The target is a relaxase from Enterobacterales.

Target sequence: MLIRVKGYNDGGKEYLEEGKKNGRDLTREELDDRVILYGDLDLTQMIYRQIPDKGQERYVSFTLSFREEYVANETLLAITQEFKDFLMYAYEEEEYNFYAEAHIPKIKFLPDQKTGKMIERKPHIHILVPRKICYPAGK

Starting minibinder sequence: QEITKEGNVYTINWRGIQVYLEIDDKNDILVRLYQLVAKIKEKDLTEEQKEELKQLHKEELEELLGFNQ

Backbone model:
């Protein structure tokens, strides 16, 4: 499994739900089954959009790319929970927002746009963490 | 939970899954966060030592995520 980390200003929900800016002529629905592992994507977008837009990164995305063709949903859940627990260890759950979903390939093979060589698509976990400290519920 | 370094990649074994992180500034922080949590869970630490390590974890995470910006 490969982990990549990248910050973004906006567009996370559109990428995950619709596949906007995925670099292919296919929609998210055509490419993948989406499995929610933790949280609420609408809430996550609302939180990072509360950060005043100065052109800066407003959330961080973690992509966990599996080498395996199949990963059980229970394993995906367990890895996501372990990742959240170590990443956010020093924070209470109410102090941050964390969203995770898995993309399970519907289309197993597609050509690489650069080489034309067939690539086998594998499961991914996408995690979004807004760059904002949240305070307790009741607000 | 053993961390090894081979070429330009960290390798971690997570629940029997090999995890690879390319060596860069953000992934270096992730490796340090993982190591801090592992150390905090050691049996022989005082509460003061655990709190110091927890504060270091907060500082490293703020470098990665930039909370309150």
């Amino acid at each position: 499994m490969l982990i990549r980390v990248k910050g973004y200003n906006d567009g996370g929900k559109e990428y995950l739900e619709e596949g906007k800016k995925n670099g292919r002529d296919l929609t998210r629905e055509e490419l993948d089954d989406r499995v929610i592992l933790y949280g609420d994507l609408d809430l996550t977008q609302m939180i990072y959009r509360q950060i005043p837009d100065k052109g800066q990164e407003r959330y961080v995305s973690f992509t966990l790319s599996f080498r395996e063709e199949y990963v059980a949903n229970e394993t995906l859940l367990a890895i996501t929970q372990e990742f959240k627990d170590f990443l956010m260890y020093a924070y209470e759950e109410e102090e941050y927002n964390f969203y995770a979903e898995a993309h399970i390939p519907k289309i197993k093979f597609l050509p690489d746009q650069k080489t034309g060589k067939m690539i086998e698509r594998k499961p991914h976990i996408h995690i979004l963490v807004p760059r904002k400290i949240c305070y307790p519920a009741g607000k | 939970q053993e961390i090894t370094k081979e070429g330009n990649v960290y390798t971690i074994n997570w629940r029997g899954i090999q995890v690879y992180l390319e060596i860069d500034d953000k992934n270096d922080i992730l490796v340090r966060l993982y190591q801090l949590v592992a150390k905090i869970k050691e049996k022989d630490l005082t509460e003061e030592q655990k709190e110091e390590l927890k504060q270091l974890h907060k500082e490293e995470l703020e470098e990665l995520l930039g909370f309150n910006q």

All structures and binding outcomes here are computational predictions, and none has been measured.

## Mutant 1: Arg15→Leu, Lys58→Arg, Leu61→Ala

In the starting binder, our first reference, loop residue Arg15 rests against target Glu82. On the binder's second helix, Lys58 touches target Ala90 and Tyr91, while Leu61 contacts target Leu87, Met88 and Tyr91.

The mutant outperforms the start in silico and becomes the reference. Leu15 meets target Ala78 and Ile79, and Ala61 keeps only Tyr91. Arg58 adds hydrogen bonds to Ala90 and Tyr91 and a salt bridge to target Glu95. Arginine's reach may help, though the three effects cannot be separated.

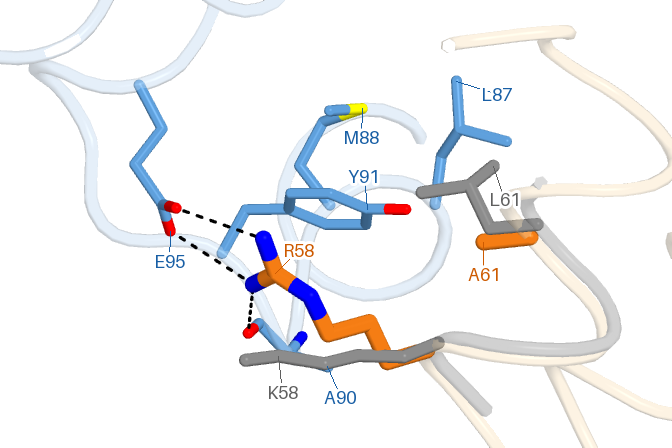
Lys58→Arg and Leu61→Ala near target Leu87, Ala90, Tyr91 and Glu95, with old side chains gray, new ones orange and target residues blue. Throughout, dashed lines are the polar contacts of just the one model drawn; a bond that most other predictions lack is treated as absent in the text.

## Mutant 2: Asn27→Ile, His57→Phe

Asn27, on the binder's first helix, grazes target Ile3 and Val5. His57, on the second, hydrogen-bonds to the backbone of target Phe86 and touches Tyr89 and Ala90.

The calculation favors this pair, and both are kept. Ile27 packs against Val5, while Phe57 gives up the hydrogen bond and gains target Leu87. Nonpolar side chains plausibly suit these greasy surfaces better.

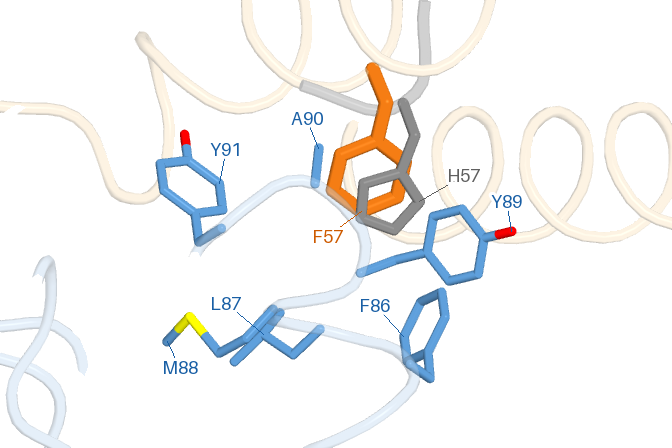
His57→Phe beside target Phe86, Leu87, Tyr89 and Ala90.

## Mutant 3: Glu22→Ala, Lys54→Glu, Gly66→Met

Binder Glu22, in the third strand, brushes target Ile3 and Arg4. Lys54 lies against target Tyr89 and Ala90, and loop residue Gly66 scarcely reaches target Arg131.

This is a much poorer predicted binder than the reference. Ala22 makes little contact, Glu54 hydrogen-bonds to Tyr89 but loses Ala90, and Met66 meets Arg131. The charge reversal or the loss of glycine's flexibility could be responsible.

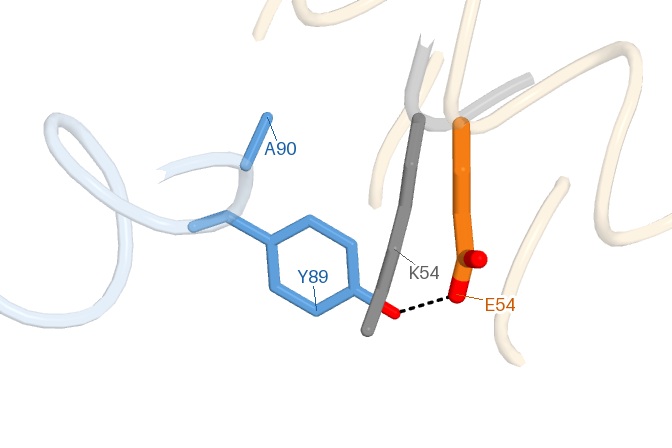
Lys54→Glu beside target Tyr89 and Ala90.

## Mutant 4: Leu33→Met

Leu33, on the binder's first helix, contacts target Phe86.

The mutant is expected to be a stronger binder and becomes the reference. Met33 touches both Phe86 and Leu87, suggesting that a longer, flexible side chain fits this hydrophobic patch better.

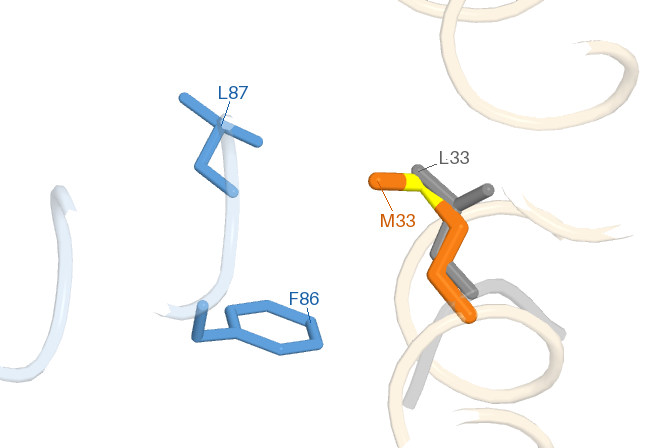
Leu33→Met beside target Phe86 and Leu87.

## Mutant 5: Tyr34→Ser, Glu63→Leu, Leu64→Tyr, Leu65→Met

Binder Tyr34 touches target Phe86, and Glu63 skims target Arg131. Leu64 contacts target Phe62, while Leu65 nestles among target Val60, Phe62, Leu87, Met88 and Val129. Both leucines hydrogen-bond to Arg131 through their backbones.

The calculation strongly disfavors the set. Ser34 still touches Phe86, but Leu63 has no steady contact. Tyr64 gains Leu87 and loses its hydrogen bond, and Met65 loses Val60 and Met88. A disturbed fit at the helix end is one likely cause.

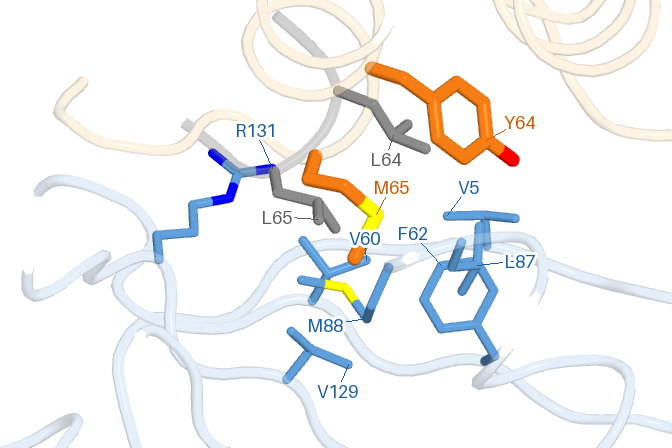
Leu64→Tyr and Leu65→Met among target Val60, Phe62, Leu87, Met88, Val129 and Arg131.

## Mutant 6: Lys26→Glu, Lys54→Arg, Arg58→His

Binder Lys26 touches target Val5 and pairs with target Glu57, though it also sits near positively charged Arg131. Lys54 contacts target Tyr89 and Ala90, and Arg58 bridges to target Glu95.

The mutant underperforms in silico. Arg54 gains a hydrogen bond to the Ala90 backbone, but Glu26 and His58 each lose a salt bridge, which probably outweighs it.

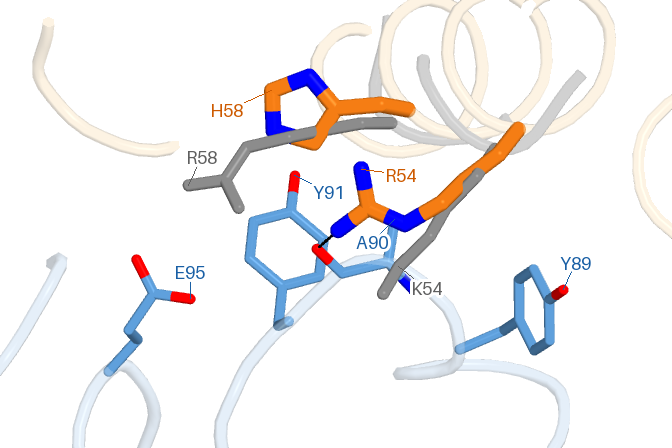
Arg58→His and Lys54→Arg near target Tyr89, Ala90, Tyr91 and Glu95.

## Mutant 7: Glu62→Arg

Glu62, on the binder's second helix, only grazes target Tyr91.

Predicted binding is about the same, so the reference stays. Arg62 just reaches target Arg131, and binder Arg58 loses its salt bridge. Charge at position 62 seems to matter little, and that bridge may not be essential by itself.

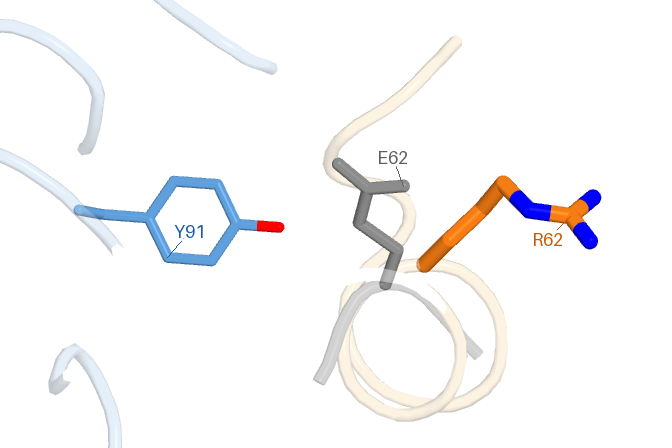
Glu62→Arg beside target Tyr91.

## Mutant 8: Trp14→Thr, Lys26→Tyr, Glu63→Asp

Trp14, in the binder's second strand, packs against target Met1, Glu82 and Phe83. Lys26 pairs with target Glu57, and Glu63 brushes target Arg131.

A far weaker binder is expected. Thr14 makes no steady contact, Tyr26 trades the salt bridge for a hydrogen bond, and Asp63 remains marginal. Losing the broad tryptophan ring is the likeliest cause, although it is not tested alone.

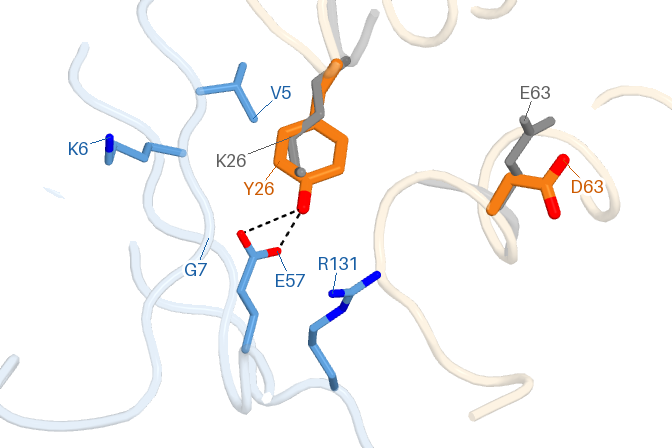
Lys26→Tyr and Glu63→Asp near target Val5, Lys6, Glu57 and Arg131.

## Mutant 9: Glu62→Asn

Binder Glu62 again starts with only a light touch on target Tyr91.

The calculation finds little difference, and the reference is unchanged. Asn62 hydrogen-bonds to Tyr91, while binder Leu65 loses target Val60 and its bond to Arg131. The gains and losses may cancel.

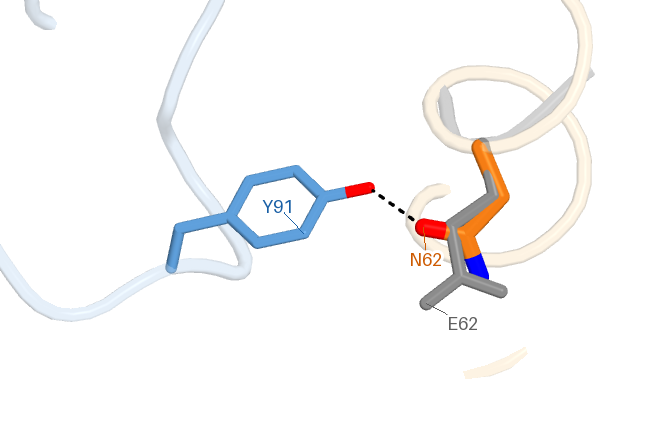
Glu62→Asn beside target Tyr91.

## Mutant 10: Glu22→Pro, Val37→Leu, Ile40→Val, Glu62→Asp

Binder Glu22 skims target Leu2 and Ile3, and Glu62 skims target Tyr91. On the first helix, Val37 contacts target Phe86 and Tyr89, and Ile40 contacts Tyr89.

This is a better predicted binder, and all four mutations enter the reference. Pro22 packs against target Leu2 and Arg4, Leu37 keeps both aromatic partners, Val40 draws back from Tyr89, and Asp62 hydrogen-bonds to Tyr91. Since Asn62 made similar bonds without benefit, the gain may come from the other positions.

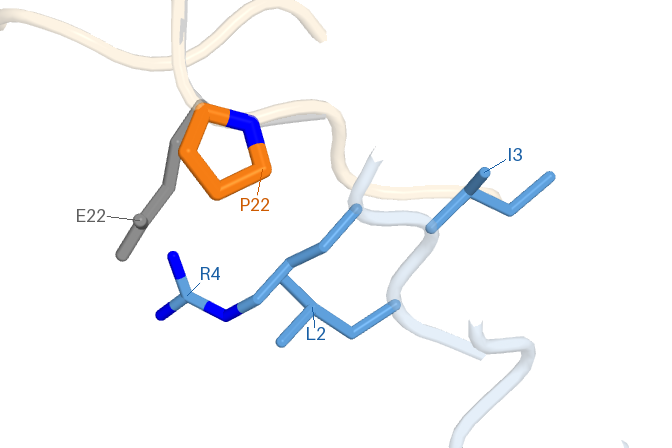
Glu22→Pro beside target Leu2, Ile3 and Arg4.

## Mutant 11: Val19→Ala, Arg58→Trp, Glu63→Phe

Val19, in the binder's third strand, touches target Ile3. Arg58 bonds to target Ala90 and Glu95, while Glu63 hardly meets target Arg131.

The combination is disfavored by the calculation. Ala19 retains Ile3, and Phe63 adds little. Trp58 lies against Ala90 and Tyr91 without arginine's polar bonds, suggesting that bulk cannot replace them.

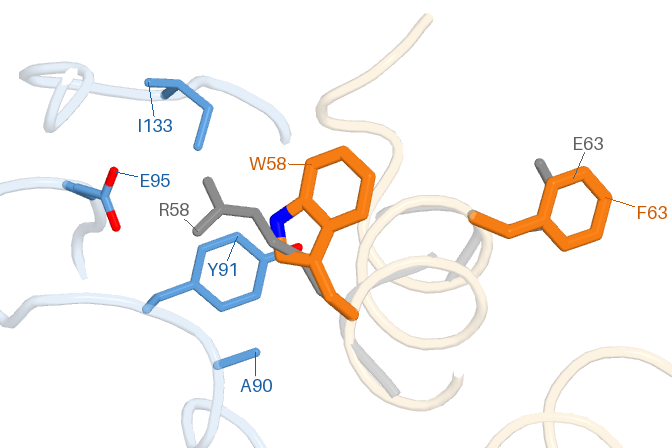
Arg58→Trp and Glu63→Phe near target Ala90, Tyr91, Glu95 and Ile133.

## Mutant 12: Pro22→Tyr, Ile27→Met, Leu37→Phe, Arg58→Val

Binder Pro22 contacts target Leu2 and Arg4, Ile27 contacts target Val5, and Leu37 contacts target Phe86 and Tyr89. Arg58 engages target Ala90, Tyr91 and Glu95.

The mutant underperforms badly in silico. Tyr22 exchanges its packing for a backbone hydrogen bond with target Ile3, Met27 adds Ile3 and Arg4, and Phe37 keeps the same partners. Short Val58 nearly loses touch with the target, a plausible part of the cost.

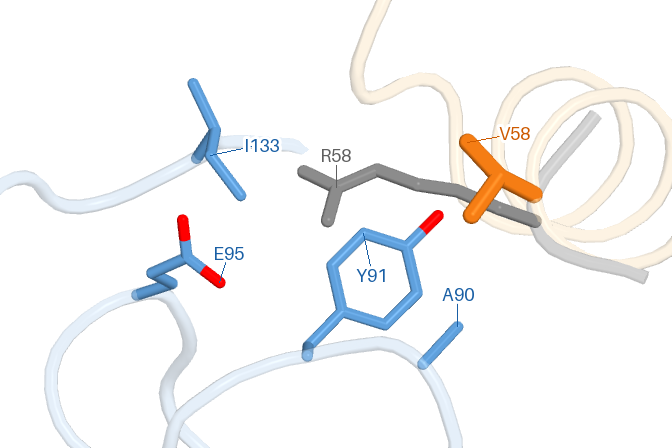
Arg58→Val near target Ala90, Tyr91 and Glu95.

## Mutant 13: Phe57→Arg, Asp62→Asn, Glu63→Ala, Leu64→Ile

Binder Phe57 packs against target Phe86 and Tyr89, and Asp62 hydrogen-bonds to target Tyr91. Glu63 brushes target Arg131, while Leu64 bonds to it through the backbone and touches target Phe62.

The result is a much poorer predicted binder. Arg57 swaps packing on Phe86 for a hydrogen bond to its backbone. Asn62 and Ile64 lose their hydrogen bonds, and Ala63 has no steady contact. Both a charge beside the aromatic patch and helix-unfriendly isoleucine could hurt.

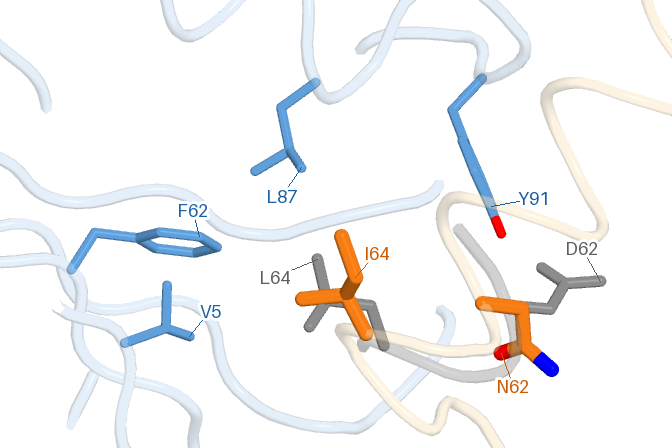
Leu64→Ile and Asp62→Asn near target Phe62, Leu87 and Tyr91.

## Mutant 14: Tyr20→Phe, Leu30→Ala, Lys54→Arg

Binder Tyr20 pairs backbone to backbone with target Met1 and Ile3. Leu30 touches target Phe86, and Lys54 touches target Tyr89 and Ala90.

The mutant performs about as well as the reference in silico and is not kept. Phe20 preserves the pairing, which needs no hydroxyl, and adds target Arg67. Ala30 nearly leaves Phe86, while Arg54 bonds to the Ala90 backbone. Each change may be mild, or they may offset one another.

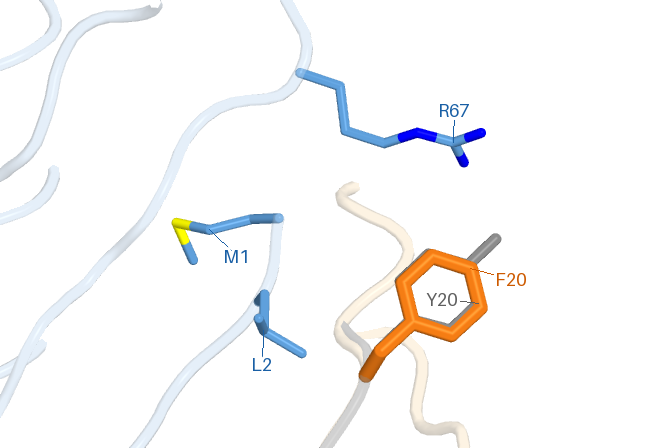
Tyr20→Phe near target Met1, Leu2 and Arg67.

## Mutant 15: Leu21→Phe

Leu21, in the binder's third strand, rests on target Ile3.

Weaker binding is expected. Phe21 still touches Ile3 and finds no new partner. The ring may be too bulky here, but the contacts do not settle the cause.

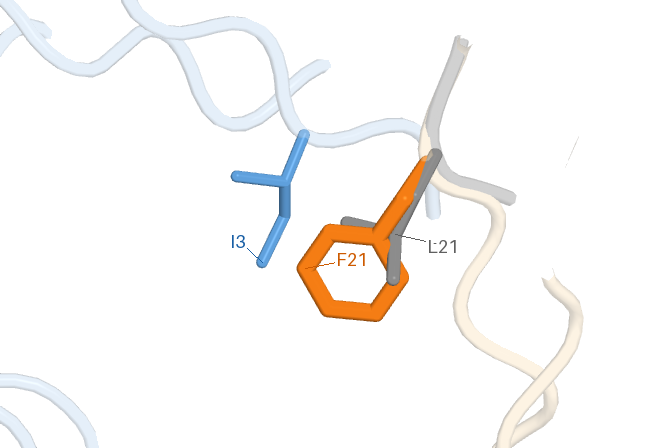
Leu21→Phe beside target Ile3.

## Mutant 16: Tyr34→Ile

Tyr34, on the binder's first helix, lies against target Phe86.

The calculation has no real preference, so tyrosine stays. Ile34 keeps the contact, suggesting that a ring is unnecessary here.

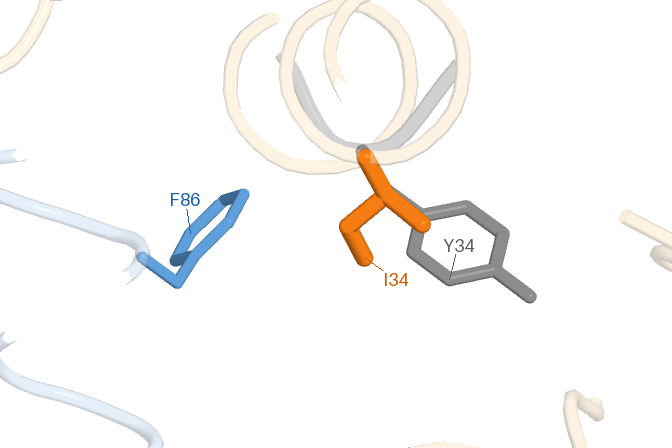
Tyr34→Ile beside target Phe86.

## Mutant 17: Val19→Gln, Leu65→Phe

Binder Val19 contacts target Ile3, and Leu65 sits among target Phe62, Leu87, Met88 and Val129.

This pair makes a poorer predicted binder. Gln19 adds target Met1 and Phe65 adds target Val60 and Tyr91, yet binder Trp14 and Ile17 lose target Ile79. More neighbors need not mean a better fit: the ring may crowd its pocket, or polar glutamine may suit its site poorly.

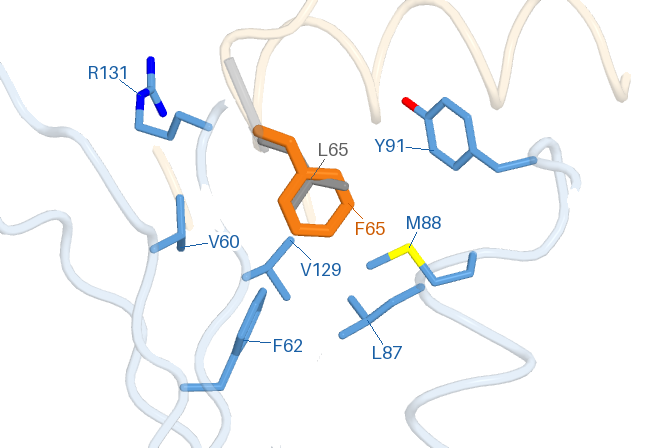
Leu65→Phe among target Val60, Phe62, Leu87, Met88, Tyr91 and Val129.

## Mutant 18: Tyr34→Phe

Binder Tyr34 packs against target Phe86.

Predicted binding is essentially unchanged, and the reference stands. Phe34 makes the same contact, so the hydroxyl appears dispensable.

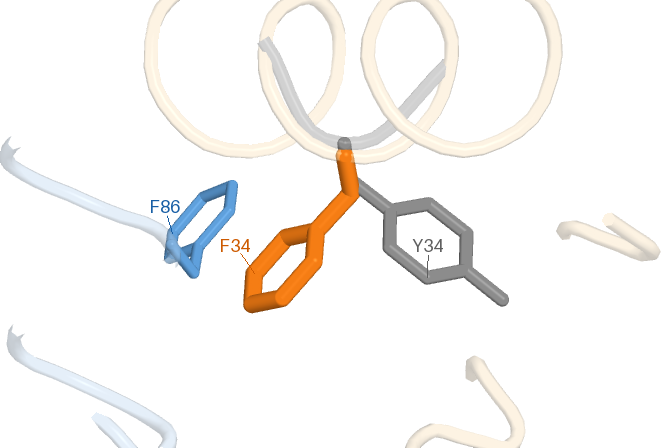
Tyr34→Phe beside target Phe86.

## Mutant 19: Phe57→Trp

Binder Phe57 contacts target Phe86 and Tyr89.

The mutant underperforms in silico. Trp57 adds target Ala90 and a hydrogen bond to the Phe86 backbone, but binder Leu37 loses Tyr89, perhaps displaced by the larger ring. Histidine and arginine also made this bond in less favored designs, so nonpolar fit seems to matter more.

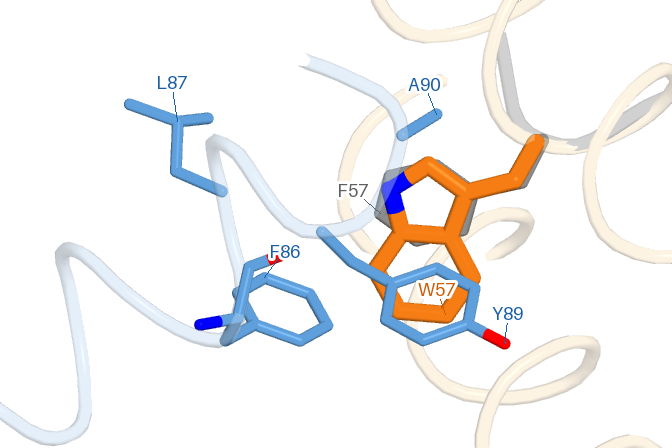
Phe57→Trp beside target Phe86, Leu87, Tyr89 and Ala90.

## What the predictions favor

The best design is mutant 10, which carries the mutations of mutants 1, 2 and 4 as well as its own. It is a far better predicted binder than the start, with a confidently modelled interface.

Final sequence: QEITKEGNVYTINWLGIQVYLPIDDKIDILVRMYQLLAKVKEKDLTEEQKEELKQLFREEADELLGFNQ

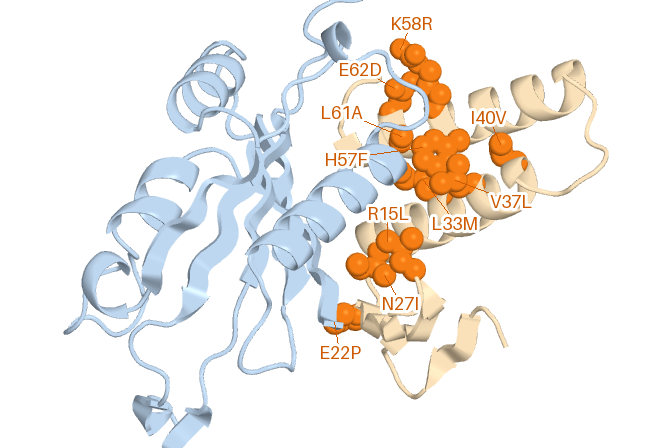
The final complex, with the target pale blue, the binder pale orange and side chains that differ from the start as orange spheres.

The predictions favor a binder that pairs with the target's first strand and covers the neighboring hydrophobic surface. Binder residues 18 and 20 supply the backbone hydrogen bonds, while Val19, Leu21, Pro22 and Ile27 pack along target Leu2 to Val5. Large Trp14 spans target Met1, Ile79, Glu82 and Phe83.

Around target Phe86, Leu87 and Tyr89, the favored binder side chains are nonpolar: Met33, Leu37 and Phe57. Binder Leu64 and Leu65 suit the patch around target Phe62. At the edges, the best design has long, positive Lys26 and Arg58 reaching target Glu57 and Glu95. Binder position 34 accepts several hydrophobic residues, and position 62 tolerates varied polar ones.

Single mutants argue against enlarging binder Leu21 or Phe57. Combined mutants suggest, less certainly, avoiding a small residue at 14, a charge at 57, replacement of the leucines at 64 and 65, and loss of positive charge at 26, 54 or 58.